Q: What chemical problem does this site on the stress-response A/B barrel domain-containing protein from Sordariomycetes pose for a nanobody?

A: The site combines a loop with neighbouring helical surfaces. Small nonpolar side chains lie among charged and polar groups, so a binder must cover the former without leaving the latter buried and unpaired. All structures and binding outcomes here are computed, not measured.

Q: The target sequence is: MTNRRLNNSCTTSILCFQITKMTVTHIVLLSFKASISQEDVKAACARFVGLKDACVDPKSGSPYILSLKGGKDNSPEGLQNGLSHGFVVEFASAADRDYYVSNDPAHQSFVKSIDGVVDKLTVLDFENGEF

The starting nanobody is: QVQLVESGGGLVQAGGSLRLSCAASGRLSSILFMGWFRQAPGKEREFVAVVIWGSGYTDYAHSVKGRFTISRDNAKNTVYLQMNSLKPEDTAVYYCAVGDLDSYGKGYRYWGQGTQVTVSS

In silico complex, binder last:
Amino acid sequence: MTNRRLNNSCTTSILCFQITKMTVTHIVLLSFKASISQEDVKAACARFVGLKDACVDPKSGSPYILSLKGGKDNSPEGLQNGLSHGFVVEFASAADRDYYVSNDPAHQSFVKSIDGVVDKLTVLDFENGEF
Amino acid sequence: QVQLVESGGGLVQAGGSLRLSCAASGRLSSILFMGWFRQAPGKEREFVAVVIWGSGYTDYAHSVKGRFTISRDNAKNTVYLQMNSLKPEDTAVYYCAVGDLDSYGKGYRYWGQGTQVTVSS
Repeated sequence: MTNRRLNNSCTTSILCFQITKMTVTHIVLLSFKASISQEDVKAACARFVGLKDACVDPKSGSPYILSLKGGKDNSPEGLQNGLSHGFVVEFASAADRDYYVSNDPAHQSFVKSIDGVVDKLTVLDFENGEF
Repeated sequence: QVQLVESGGGLVQAGGSLRLSCAASGRLSSILFMGWFRQAPGKEREFVAVVIWGSGYTDYAHSVKGRFTISRDNAKNTVYLQMNSLKPEDTAVYYCAVGDLDSYGKGYRYWGQGTQVTVSS
């Protein structure tokens, strides 16, 4: 596992061995119920993207999400399987992803706010290169 | 305006116990988390303990784990720190802090004035 805080070449010593915390990519694909207005869809998406700033590690008080991108599907291939929006969240570690999913109060508040708004939801998580 | 009022500090012998409390009052949106920090003379302020308001999840600095317990009373917007097995190195000014819904991305927006804890050997 690579420790992203190591800026120089890694030596063979135990202290400098490339201890890799594998980044975790968290993918959320969703659709909205037909009854939900376009204005409400846009507001929900804005709240989701806003989690990048809102989710903080309460020990440091600092944001911990590395990247959060999202958007409406525009693929021409017709393989959306009924999903209309995608979001990709990057975490420095599985521990950060686990905190996000289970304990982050900003994330929990967001999840509550979309109760009854989302029609379909698919979530996949992976570490890059792990097949 | 939000105010945080700490209490419960004082002088105690090593091995003793103290219980700190901190009440948040004023115009406060939903609390996300409350925590305790401390600052000894000549040192930087350091994290001690936190509780996540909704879930009750808690976390601690390594130096206090097993000796200190953070808890909350949701109805009173109050957080407590039970400090057992106190050591001289626990001597510091202890600060309460809160992160609320309007503080997204800013961590702990409001801080108390601090309460002195002195542990004699």

With each chain numbered sequentially, not by an antibody scheme, where do they meet?

A: Binder F33, V50, I52 and Y108 gather around target P58 in the loop, while binder F47 and D59 meet target K59, the aspartate through a salt bridge. Binder L32, I52, Y57, Y104 and G105 reach the helices.

Q: What does K106A in the binder's CDR3 do?

A: The candidate ranks about level with the start, which remains the running best. Lysine and alanine both only graze target G61, so the long charged side chain appears to add little.

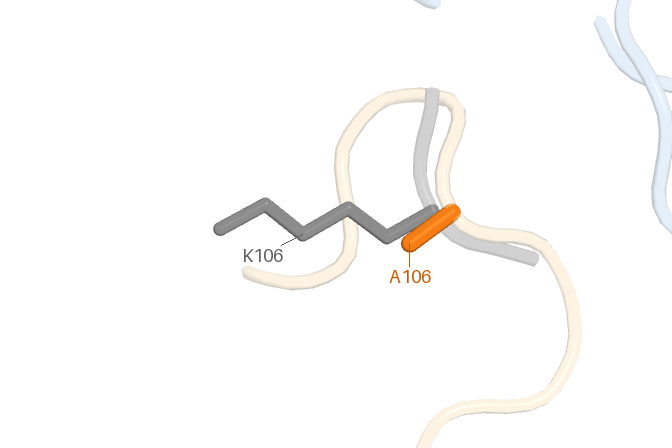
K106A is shown with the old side chain gray and the new one orange; target residues, blue in close-ups, are too distant to be drawn here. Here and below, any dashes link polar atoms that lie close in one sampled model; the text follows the consensus of the predictions, so the two can differ.

Q: How about I52Y in CDR2?

A: Predicted affinity is far lower, so isoleucine stays. It rests against target P58 and P105, whereas the tyrosine candidate cannot be placed reliably. The larger ring may not fit between loop and helix.

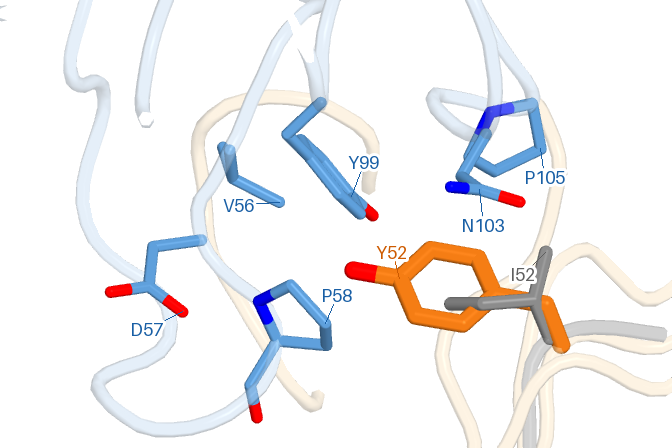
I52Y is laid onto the earlier design's pose, with target V56, D57, P58, Y99, N103 and P105.

Q: And G105L in CDR3?

A: It ranks far lower and is dropped. The glycine forms a backbone-to-backbone hydrogen bond with target D53; with leucine, the binding arrangement is uncertain. A side chain may crowd this spot or disfavor a backbone shape that glycine allows.

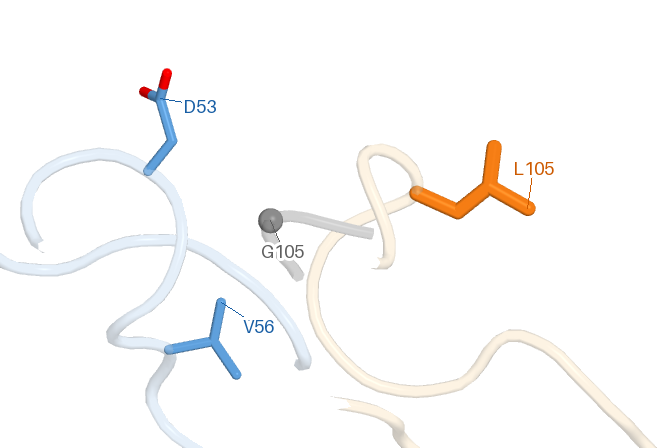
G105L is overlaid on the earlier pose beside target D53 and V56.

Q: What happens with F33Y in CDR1?

A: Computed binding is essentially unchanged, and the running best stands. Phenylalanine contacts target V56 and P58, while tyrosine contacts P58 and P105. Either aromatic ring seems able to cover P58, with no evident benefit from the hydroxyl.

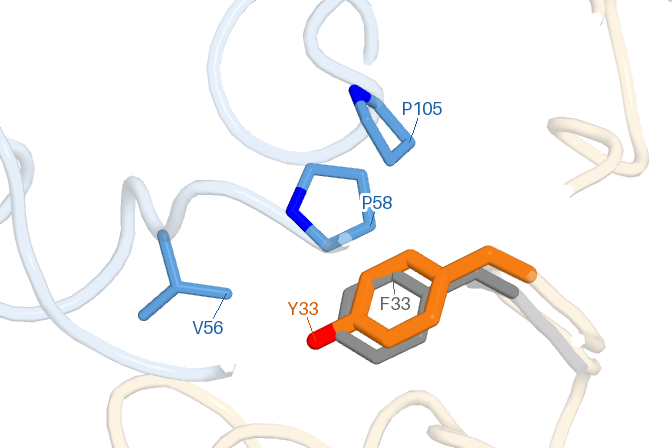
F33Y appears with target V56, P58 and P105.

Q: How does V50I in CDR2 fare?

A: Computed binding goes down sharply, so valine is retained. It sits against target P58, and the isoleucine candidate has no dependable placement. Isoleucine is only one carbon larger, which suggests there is little spare room.

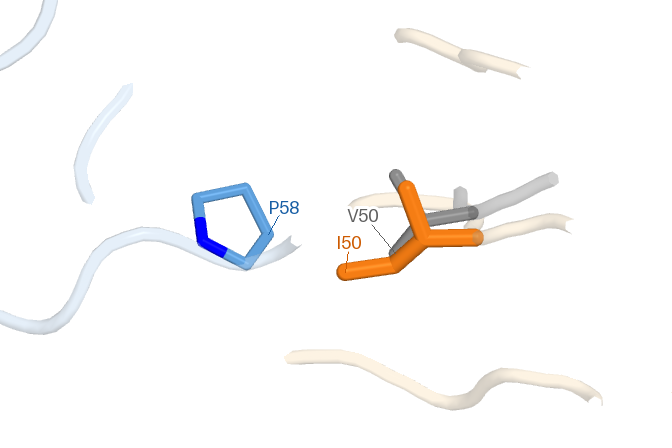
V50I is shown beside target P58.

Q: What about Y104I in CDR3?

A: This candidate ranks higher and becomes the running best. Tyrosine contacts target A54, whereas isoleucine meets target A106. Binder S55 also gains a hydrogen bond to target N103, and binder G105 loses its bond to target D53. A compact nonpolar side chain may suit these alanine surfaces, though the surrounding adjustments could also contribute.

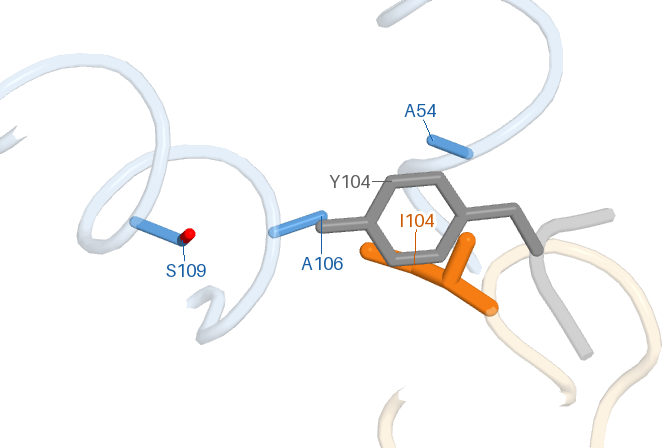
Y104I appears with target A54, A106 and S109.

Q: With Y104I carried forward, what does Y108N in CDR3 do?

A: Predicted affinity is much lower, and the replacement is discarded. Tyrosine lies against target P58 and hydrogen-bonds to its backbone; with asparagine, no trustworthy complex emerges. Asparagine can form hydrogen bonds too, but probably lacks the necessary reach and surface.

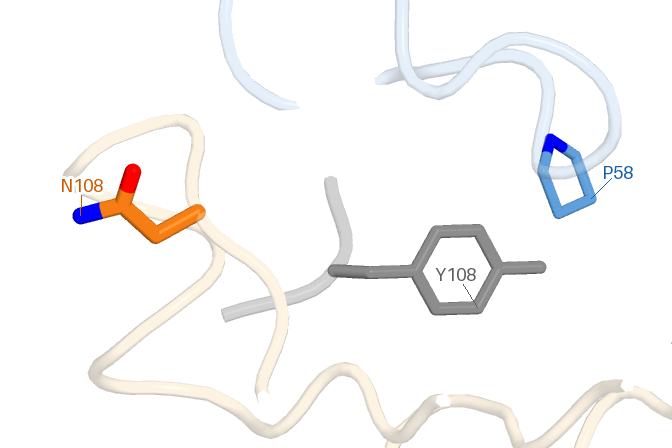
Y108N is laid onto the earlier pose next to target P58.

Q: And I52Y on this background?

A: Again it ranks far lower and is left behind. Isoleucine now touches target Y99 as well as P58 and P105, and the tyrosine candidate still cannot be positioned with confidence. Crowding remains a plausible reason.

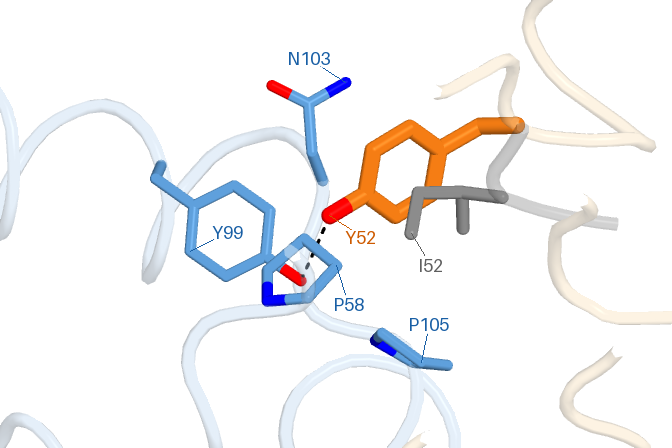
I52Y is shown with target P58, Y99, N103 and P105.

Q: What comes of G99F in CDR3?

A: Computed binding goes up greatly, making G99F+Y104I the running best. Glycine has no consistent contact, while phenylalanine reaches target V56 and G61. Binder Y108 also gains contact with target S60 and G61. The ring probably fills vacant space along the loop, outweighing the loss of the bond from binder S55 to target N103 and the contact between binder I104 and target A106.

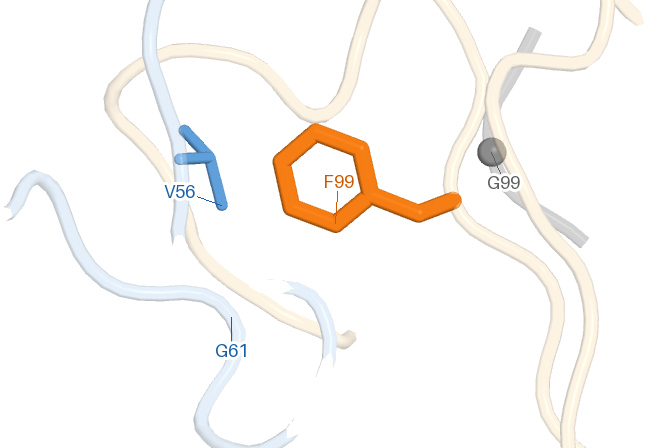
G99F appears beside target V56 and G61.

Q: How does Y108H compare with that running best?

A: It ranks far lower, so tyrosine stays. Histidine keeps neither the hydrogen bond to target P58 nor the contacts with S60 and G61, and the nanobody shifts. Binder Y57, F99 and I104 lose target N103, G61 and A54 respectively, while binder L32 picks up target A106. The shorter ring seems unable to hold the nanobody in place.

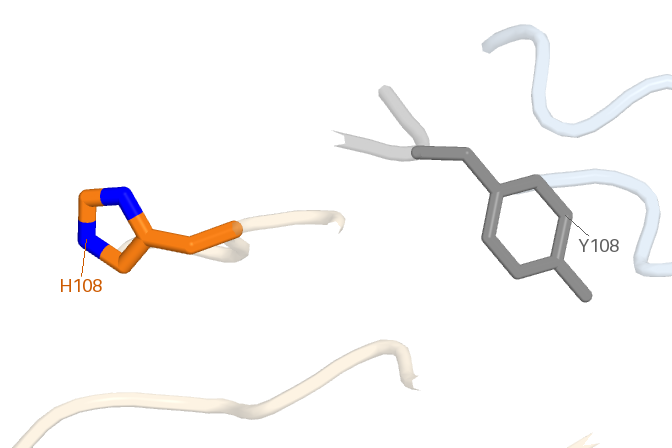
Y108H is shown with the old binder laid onto the new pose and no target residue near enough to draw.

Q: What about G107A in CDR3?

A: Predicted affinity is far lower, and glycine is kept. Both residues merely brush target G61, so the contacts do not explain the result. CDR3 may need glycine's backbone freedom here.

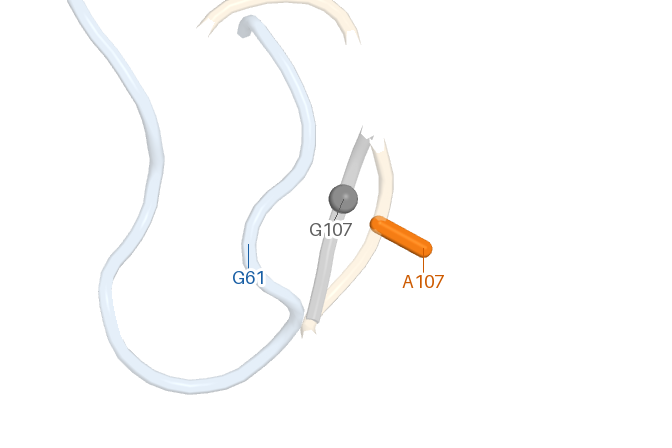
G107A is shown near target G61.

Q: What does F33S do in CDR1?

A: Computed binding goes down steeply, leaving the running best as it is. Phenylalanine covers target V56 and P58, but serine hardly reaches P58. A small polar group presumably leaves that nonpolar patch poorly covered.

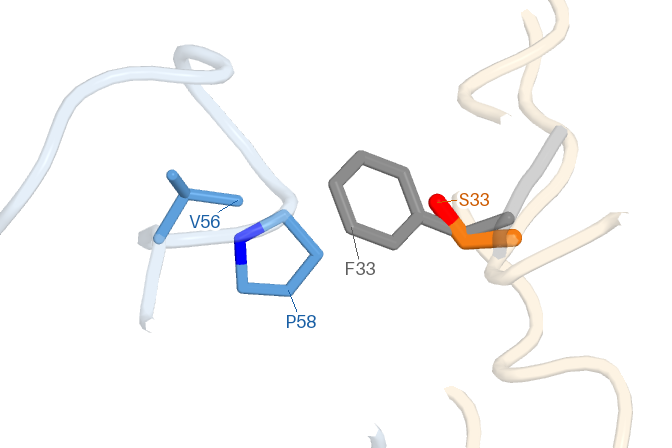
F33S appears with target V56 and P58.

Q: And F99H in CDR3?

A: The candidate ranks much lower and is set aside. Phenylalanine's contacts with target V56 and G61 dwindle to a glancing touch on V56. Histidine is smaller and more polar, so being aromatic is apparently not enough here.

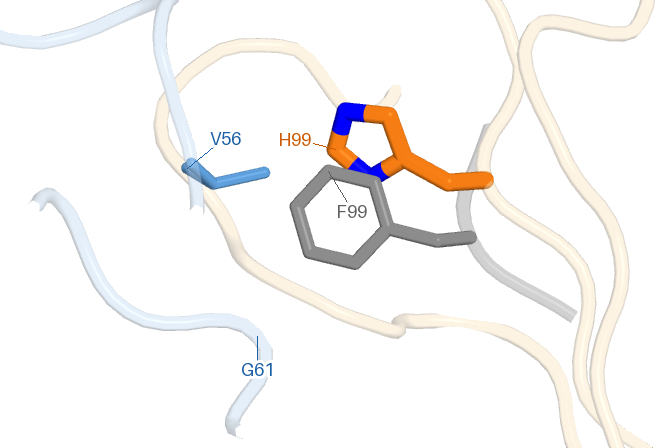
F99H is shown with target V56 and G61.

Q: Where does Y108M rank?

A: Lower than the running best, so it is not adopted. Methionine keeps contact with target G61, but not with S60, and loses the hydrogen bond to P58. Binder F99 loses target G61, while binder framework residue F37 gains target K59. The long flexible side chain may replace part of the ring's surface, which would explain a milder drop than with histidine.

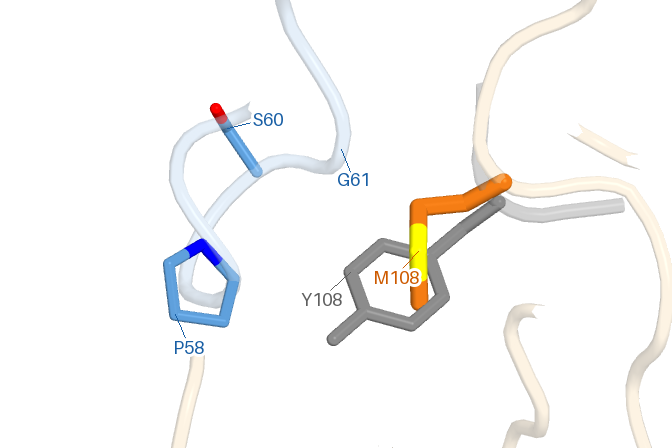
Y108M appears with target P58, S60 and G61.

Q: What does Y108N do now that G99F is present?

A: Predicted affinity is again far lower, and tyrosine remains. Asparagine has no lasting hold on target P58, S60 or G61, and the nanobody moves. As with histidine, binder Y57, F99 and I104 lose target N103, G61 and A54, and binder L32 gains target A106. The shared pattern suggests that binder Y108 helps orient the whole interface.

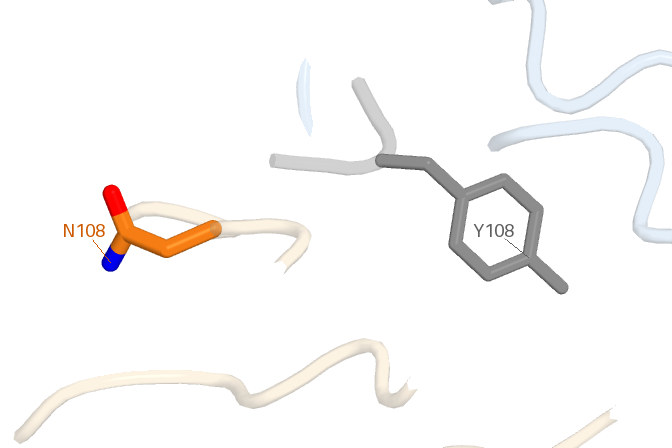
Y108N is shown with the old binder laid onto the new pose, without any target residue in drawing range.

Q: How about S55G in CDR2?

A: It ranks about the same and is not carried forward. Neither residue engages the target consistently. Binder F33 gains contact with target P105, and binder D59 with target K59, without appreciably changing predicted affinity.

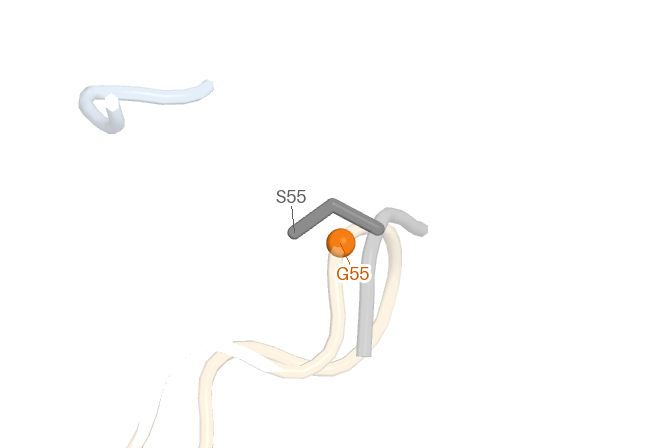
S55G is shown with no target residue close enough to draw.

Q: And Y57I in CDR2?

A: Computed binding goes up, and this candidate becomes the running best. Both side chains lean on target N103, and with isoleucine, binder F33 gains target P105 and binder D59 settles against target K59. Those same gains accompany S55G without a higher rank, so the contacts alone do not explain the improvement. Isoleucine may simply fit more comfortably.

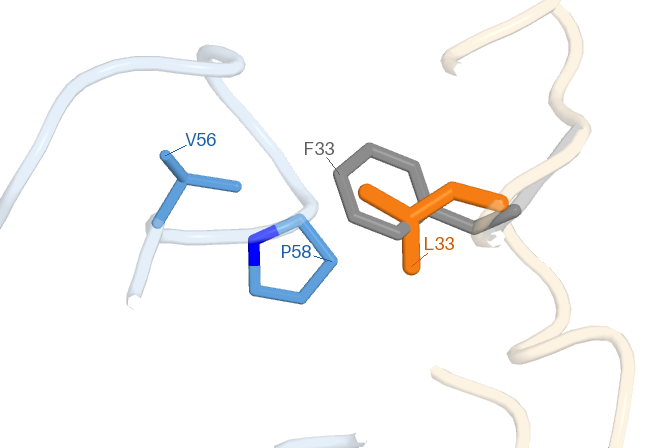
F33L is shown with target V56 and P58.

Q: That replacement is out of turn, since F33L in CDR1 precedes it. How does F33L compare with G99F+Y104I?

A: It ranks far lower, and phenylalanine stays. Leucine retains target P58 but loses V56. Tyrosine also loses V56 without a penalty, on the starting background, so the likelier cause is the missing broad, flat ring.

Q: So which design does Y57I build on?

A: It builds on G99F+Y104I, with binder F33 intact, and ranks higher than that design.

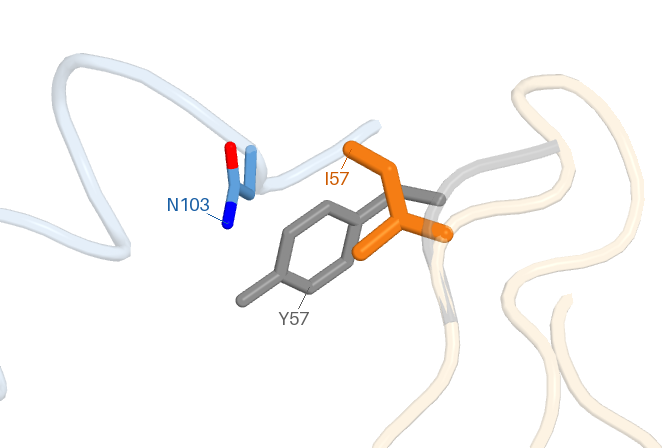
Y57I appears beside target N103.

Q: Which design is best overall?

A: Y57I+G99F+Y104I, which ranks far higher than the start and has a confidently predicted interface. Its sequence is: QVQLVESGGGLVQAGGSLRLSCAASGRLSSILFMGWFRQAPGKEREFVAVVIWGSGITDYAHSVKGRFTISRDNAKNTVYLQMNSLKPEDTAVYYCAVFDLDSIGKGYRYWGQGTQVTVSS

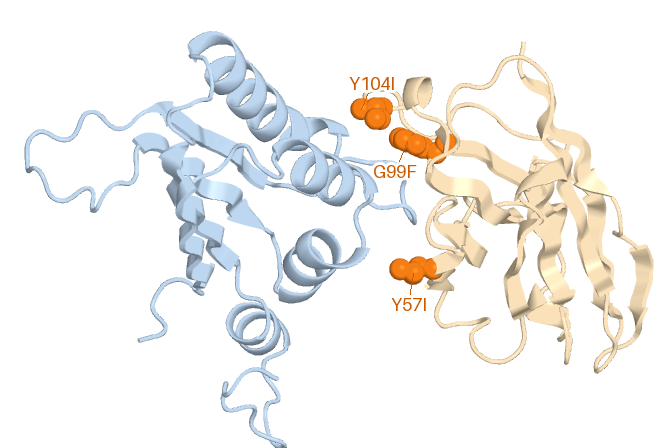
The whole final complex shows the target in pale blue and the binder in pale orange, with side chains that differ from the start as orange spheres.

Q: What does this target want from a binder?

A: The predictions favor aromatic cover for the target loop from V56 to G61. On the binder, that means phenylalanine or tyrosine at 33, phenylalanine at 99, and tyrosine at 108, which combines ring contact with a hydrogen bond to the backbone of target P58.

Around them, the predictions favor compact branched side chains: binder V50 against target P58, I52 against target Y99 and P105, I57 against target N103, and I104 against target A54. Binder F47 and D59 attend to target K59, though no replacement tests their importance.

They disfavor extra bulk at binder 50 and 52, side chains in place of binder G105 and G107, and exchanging the rings at 33, 99 and 108 for smaller or non-aromatic groups. Shortening binder S55 or K106 makes little predicted difference.